Researcher: The target is a PaaI family thioesterase from Eggerthellaceae.

Target sequence: MALTDLLGIEVVSEGAERAEAAMPVTPDLHQPFGFLHGGATIALLETVASVGAGCRADFDRERPFGVDVHVRHRKSAQEGTLHAVAELDREEPSRAGGRKQFWNVVATDDAGDVVSEGVVVTKIVSLERLAEKERERAAARSEPA

Starting minibinder: SEEREEWERLFREFLGPDDELSATYSADGRESTVRISSEEEISPEQIFAYAAVAEMRALGASDEEILRFVRRLLAAS

Structure prediction before any mutation:
């Protein structure tokens, strides 16, 4: 069983300004006190934002990455399904020549109550820039300390 | 502790040499943050592992419990 099967995240809808995903709440995702790990919800929210970022990237020339997740936890979960939405708040140029996206994210339970909500920041970086940084890292690893 | 050094080592091997992933859980359990410094894609499961360990530490889990959790995740991958 691959690690990727543990979370069971299913993408429901993809869009450049809005994405949706779902994640079953299973005992494998429970923390020691029997509630869903907040970390699983974090992974779900980062994933749904990254799906949206992927819809904004031209994969021939660039790649999306997560940068930051900032989330408030409002309600515990033990079972059922979490439903996550990412909606684009804004996109800004970045100093590195790429661009950043700010996603409002919300996870809700089957009752429609908010479990967690916050902001995920993603960035899109050119393949040219990524190759340049890899050359810089390779050069640095070759130098004696 | 030996257990802490071991699960930190396993996490470091999980990432590329220049990648950083850190997670925090507020003491009251109401807020989480994750910071990602990577030029490679970080999987949802890697984010889960780091955020879950931060949560376990905030909840008072021992390093032995955390190591067991980390080994279970890595054995699944």

Modeller: All structures and binding outcomes here are computed predictions, not measurements.

Researcher: What happens with E to T at position 45, E to Q at 55, A to E at 76 and S to Y at 77?

Modeller: Predicted binding is reduced. In the binder's second helix, E55 hydrogen-bonds to target H37 and the backbone of G38 and G39, whereas Q55 rests against target F35. A carboxylate may suit those backbone amides better, though the mutations aren't tested separately.

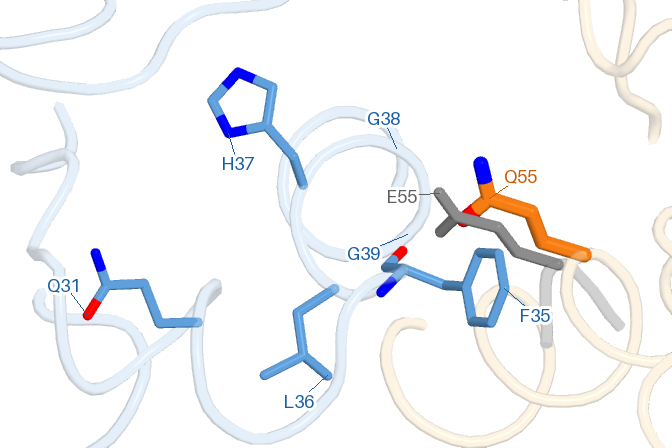
E to Q at position 55 near target H37, G38 and G39, with the old side chain gray, the new orange and target residues blue. Each close-up shows one of several predicted models, with close polar atoms joined by dashes; the text goes by what most predictions agree on, which may be fewer bonds.

Researcher: And E to S at position 45, F to L at 48 and L to S at 59?

Modeller: Predicted affinity falls sharply. These second-helix side chains all shrink, and the binder shifts. L48 loses the ring's contacts with target L6, L7, L29 and H37, while S59 leaves target F33, suggesting lost hydrophobic burial.

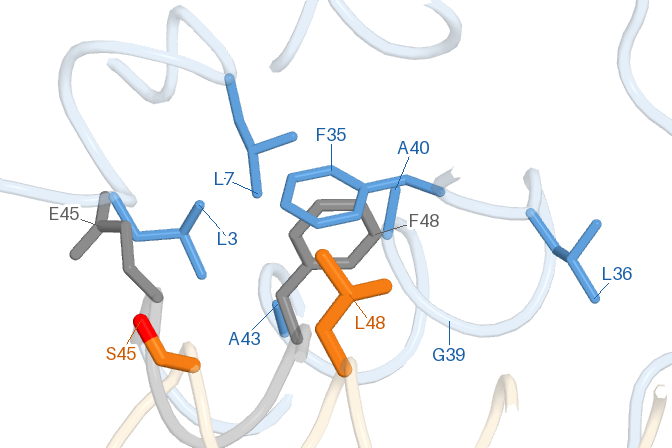
F to L at position 48 and E to S at 45, near target L3, L7 and A40.

Researcher: What about T to D at position 33, E to S at 45 and L to S at 59?

Modeller: Predicted binding is greatly reduced. D33, on the binder's second strand, gains a hydrogen bond to target H70, but the serines give up packing against target T4, L7 and F33. Keeping binder F48 is apparently not enough.

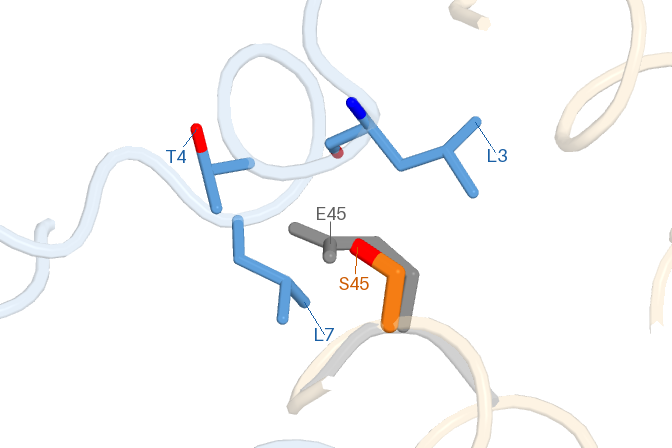
E to S at position 45, beside target L3, T4 and L7.

Researcher: Y to E at position 25, with F to W at 69?

Modeller: Predicted binding is essentially unchanged, so the starting design remains the current lead. First-strand E25 only grazes target H73, where tyrosine nestles, while third-helix W69 hydrogen-bonds to target H37. Loss and gain may cancel.

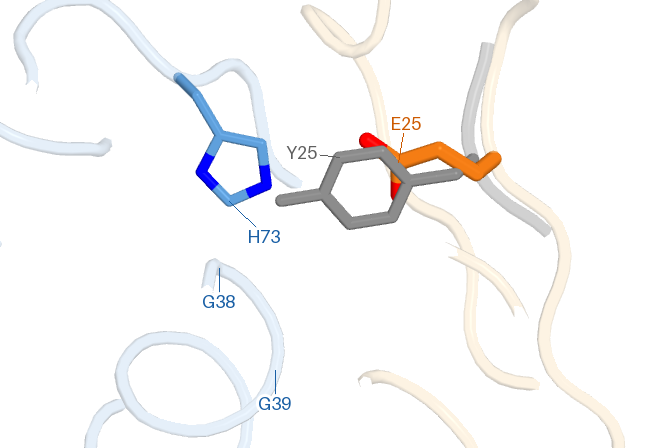
Y to E at position 25, with target G38, G39 and H73.

Researcher: How about P to R at position 44 and I to H at 47?

Modeller: This step is expected to reduce affinity substantially. Both second-helix replacements touch target E46, but position 47 loses target A43 and the binder moves. Polar histidine may fit poorly in isoleucine's place.

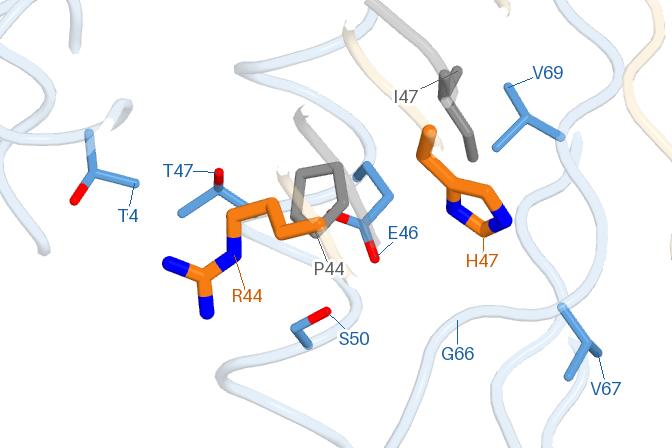
I to H at position 47 and P to R at 44 near target E46 and T47, with the old binder overlaid on the new pose.

Researcher: T to E at position 33, F to L at 48 and R to A at 72?

Modeller: Predicted affinity drops steeply. Binder E33 hydrogen-bonds to target H70, but L48 again fails to reach target L7, L29 and H37, and the pose changes. The recurrence suggests that the aromatic ring matters.

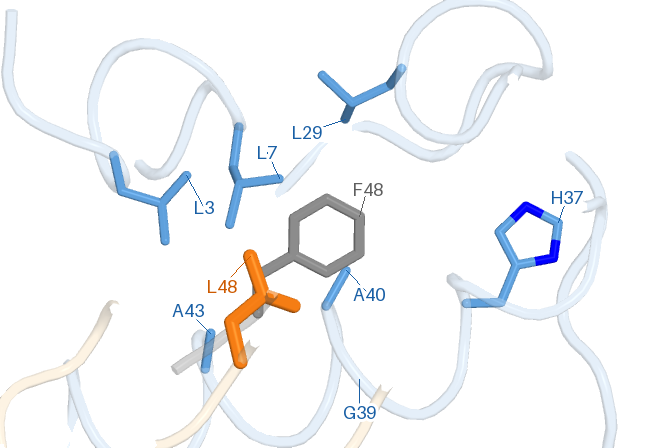
F to L at position 48, among target L7, L29 and H37.

Researcher: What of R to Y at position 30, R to G at 35 and S to A at 77?

Modeller: Predicted binding is much reduced. Loop residue Y30 keeps the backbone hydrogen bond to target H73, but G35 forfeits a salt bridge to target D68, and terminal A77 loosens from target L3. Glycine may also destabilize the binder's second strand.

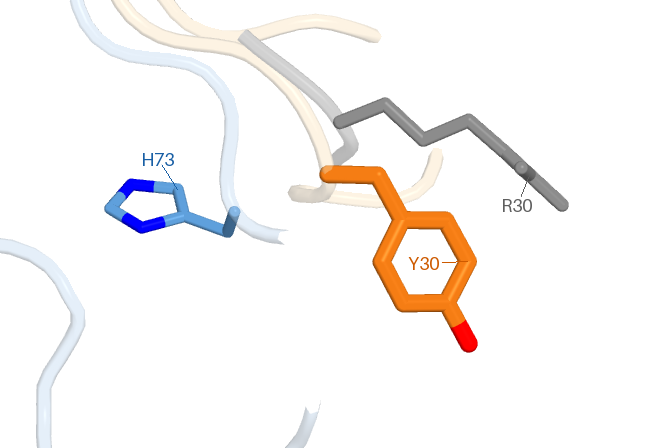
R to Y at position 30, beside target H73.

Researcher: And S to A at position 32, T to D at 33 and E to N at 40?

Modeller: Predicted binding is improved, making this the current lead. A32 loses serine's contacts with target I42 and H73 but keeps its backbone bond to V71. D33 hydrogen-bonds to target H70, and loop residue 40 still only brushes target F65. The new bond may help, although it doesn't rescue the earlier step containing D33.

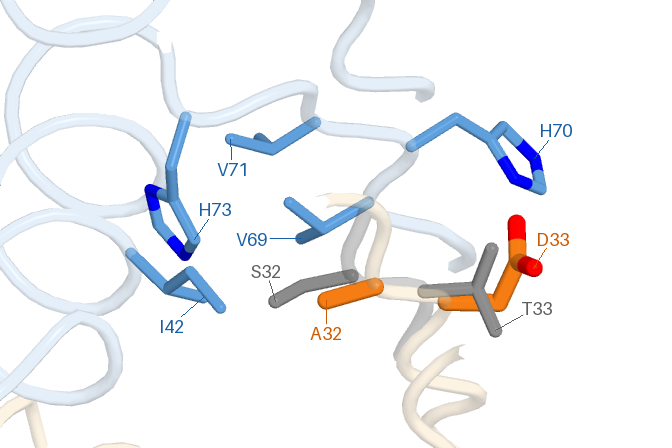
S to A at position 32 and T to D at 33, alongside target H70, V71 and H73.

Researcher: F to S at position 14 and F to Q at 69?

Modeller: Predicted affinity falls. Neither phenylalanine has much target contact in the current lead, yet the binder repositions. Perhaps these rings support its own first and third helices.

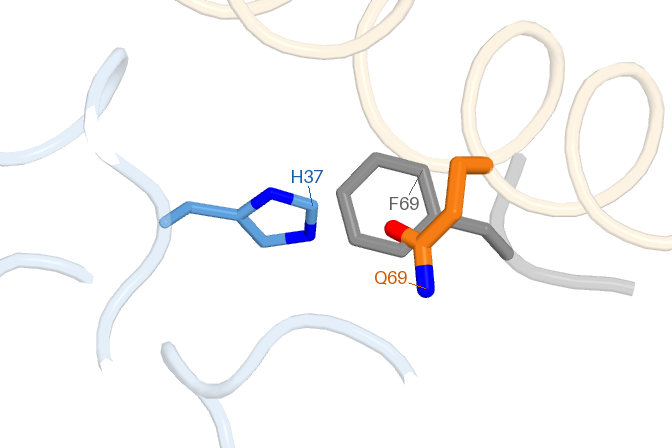
F to Q at position 69, near target H37.

Researcher: What about A to L at position 32, E to F at 45, L to I at 74 and A to V at 76?

Modeller: Predicted binding is strongly reduced. L32 pairs with target H73 instead of V71, and binder Y25 loses its hold on that histidine. F45 retains target L3 but loses T4 and L7, while the third-helix mutations make no lasting contact. Added bulk may drive the rearrangement.

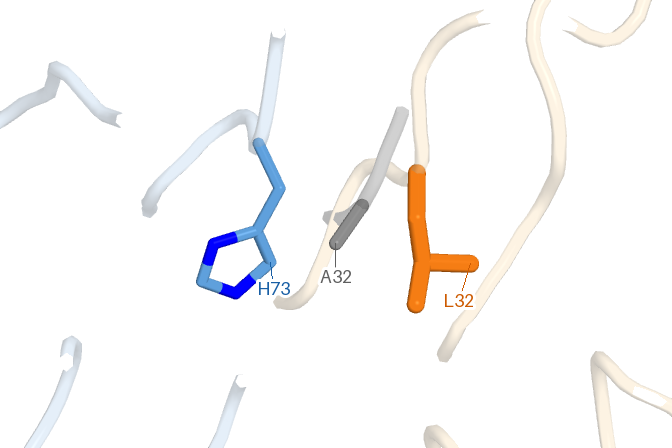
A to L at position 32 near target H73, with the old binder overlaid on the new pose.

Researcher: R to G at position 35, M to F at 56, F to L at 69 and A to G at 76?

Modeller: There is a large fall in predicted affinity. Binder F56 reaches target P32, but the salt bridge to target D68 disappears and the pose moves. Glycines in a strand and a helix could loosen the fold.

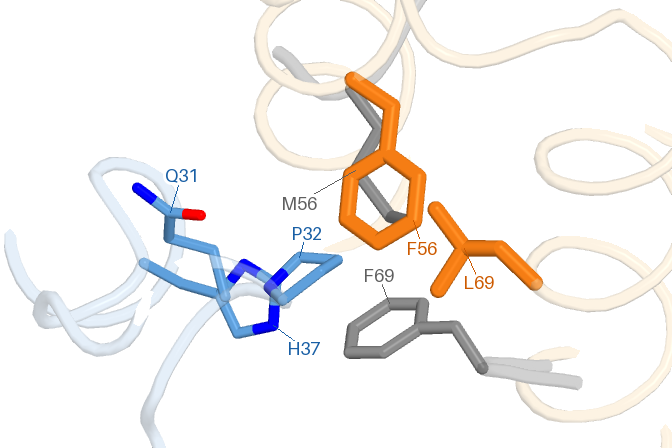
M to F at position 56 and F to L at 69, near target P32 and H37.

Researcher: How do Y to M at position 25 and A to R at 52 fare?

Modeller: They are expected to reduce affinity greatly. M25 trades target I42 and H73 for L36, while second-helix R52 merely skims target F33. Arginine may be too large for the space by target G39, displacing the binder.

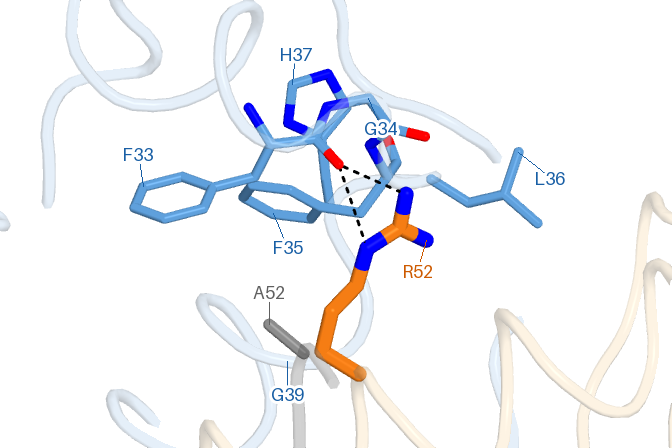
A to R at position 52, with target F33, H37 and G39.

Researcher: And D to V at position 19 with A to S at 52?

Modeller: Predicted affinity rises, and both mutations join the current lead. Loop residue V19 stays off the target, while S52 hydrogen-bonds to target H37, suggesting that a small polar group fits here. The binder also slides, pairing A32 with target H73. Similar slides accompany unfavorable steps, so that alone doesn't explain the gain.

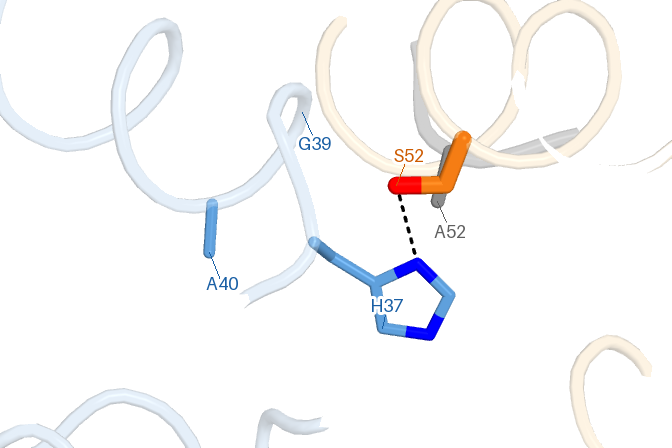
A to S at position 52, beside target H37, G39 and A40.

Researcher: I to L at position 42 and S to T at 43?

Modeller: Predicted binding is about the same, and neither is kept. In this binder loop, either residue at 42 bonds to the backbone of target G66 and lies against V67, while position 43 remains unengaged.

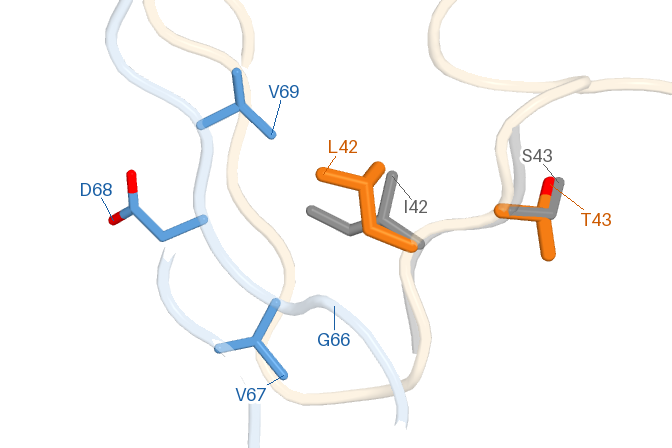
I to L at position 42 and S to T at 43, near target G66 and V67.

Researcher: What about P to D at position 17, I to L at both 36 and 42, and E to L at 45?

Modeller: This step is expected to enhance affinity and becomes the current lead. Second-strand L36 adds packing against target V69, and L42 now reaches target D68 and V69. L45 offers target L3 a nonpolar partner, while loop residue D17 makes no stable contact. Better hydrophobic fit is plausible, but no single mutation can be credited.

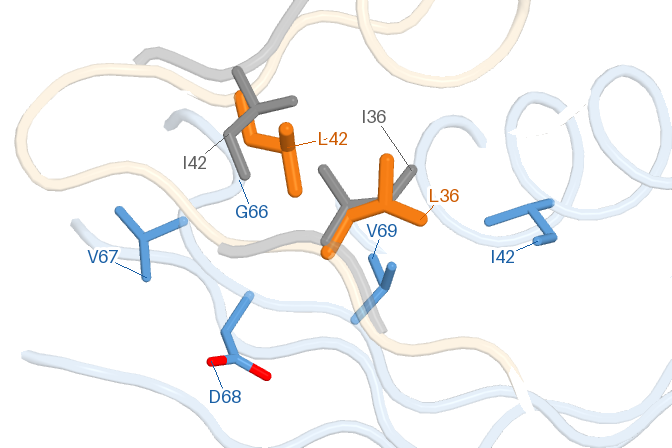
I to L at positions 36 and 42, with target V67, D68 and V69.

Researcher: L to A at position 42, F to W at 48 and R to V at 72?

Modeller: Predicted affinity falls a long way. As the binder shifts, A42 lets go of the target strand, W48 misses target L29 and H37, and third-helix V72 loses arginine's hydrogen bond to the backbone of target D28. Alanine may be too small and tryptophan too bulky.

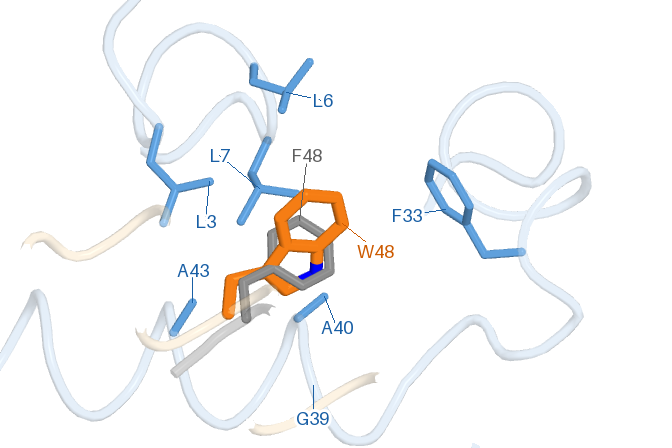
F to W at position 48, among target L3, L7, A40 and A43.

Researcher: And D to S at position 33 with I to L at 47?

Modeller: Predicted binding is greatly reduced. S33 loses the hydrogen bond to target H70 and a salt bridge to target R72. L47 keeps target E46 but loses I42 and A43, so both charge and side-chain shape may matter.

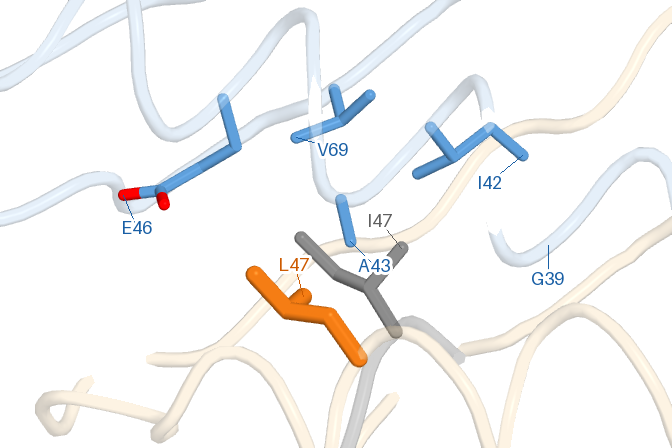
I to L at position 47, near target I42, A43 and E46.

Researcher: Which design is best overall?

Modeller: The current lead, with predicted binding greatly improved over the start. It carries D17, V19, A32, D33, L36, N40, L42, L45 and S52.

Final sequence: SEEREEWERLFREFLGDDVELSATYSADGREADVRLSSENELSPLQIFAYASVAEMRALGASDEEILRFVRRLLAAS

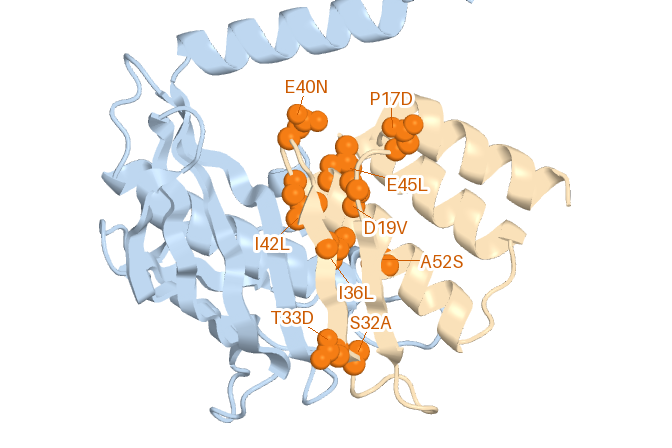
The whole final complex, target pale blue and binder pale orange, with side chains that differ from the start as orange spheres.

Researcher: What does this target want from a binder?

Modeller: The predictions favor a strand and adjoining loop that pair, backbone to backbone, along target G66 to H73. Nonpolar V34, L36 and L42 on the binder cover target I42, V67 and V69, while acidic D33 meets target H70 and R72.

They also favor a helix with hydrophobic side chains: L45 against target L3, I47 against target I42 and A43, F48 spanning target L7, L29 and H37, and L59 on target F33. That helix supplies hydrogen bonds too, from small, polar S52 to target H37 and G39, and from E55 to target Q31 and G38.

They disfavor glycine at binder position 35, alanine at 42, histidine or leucine at 47, leucine or tryptophan at 48, arginine at 52, and serines at 45 and 59. Each comes with other mutations, so these individual preferences remain inferences.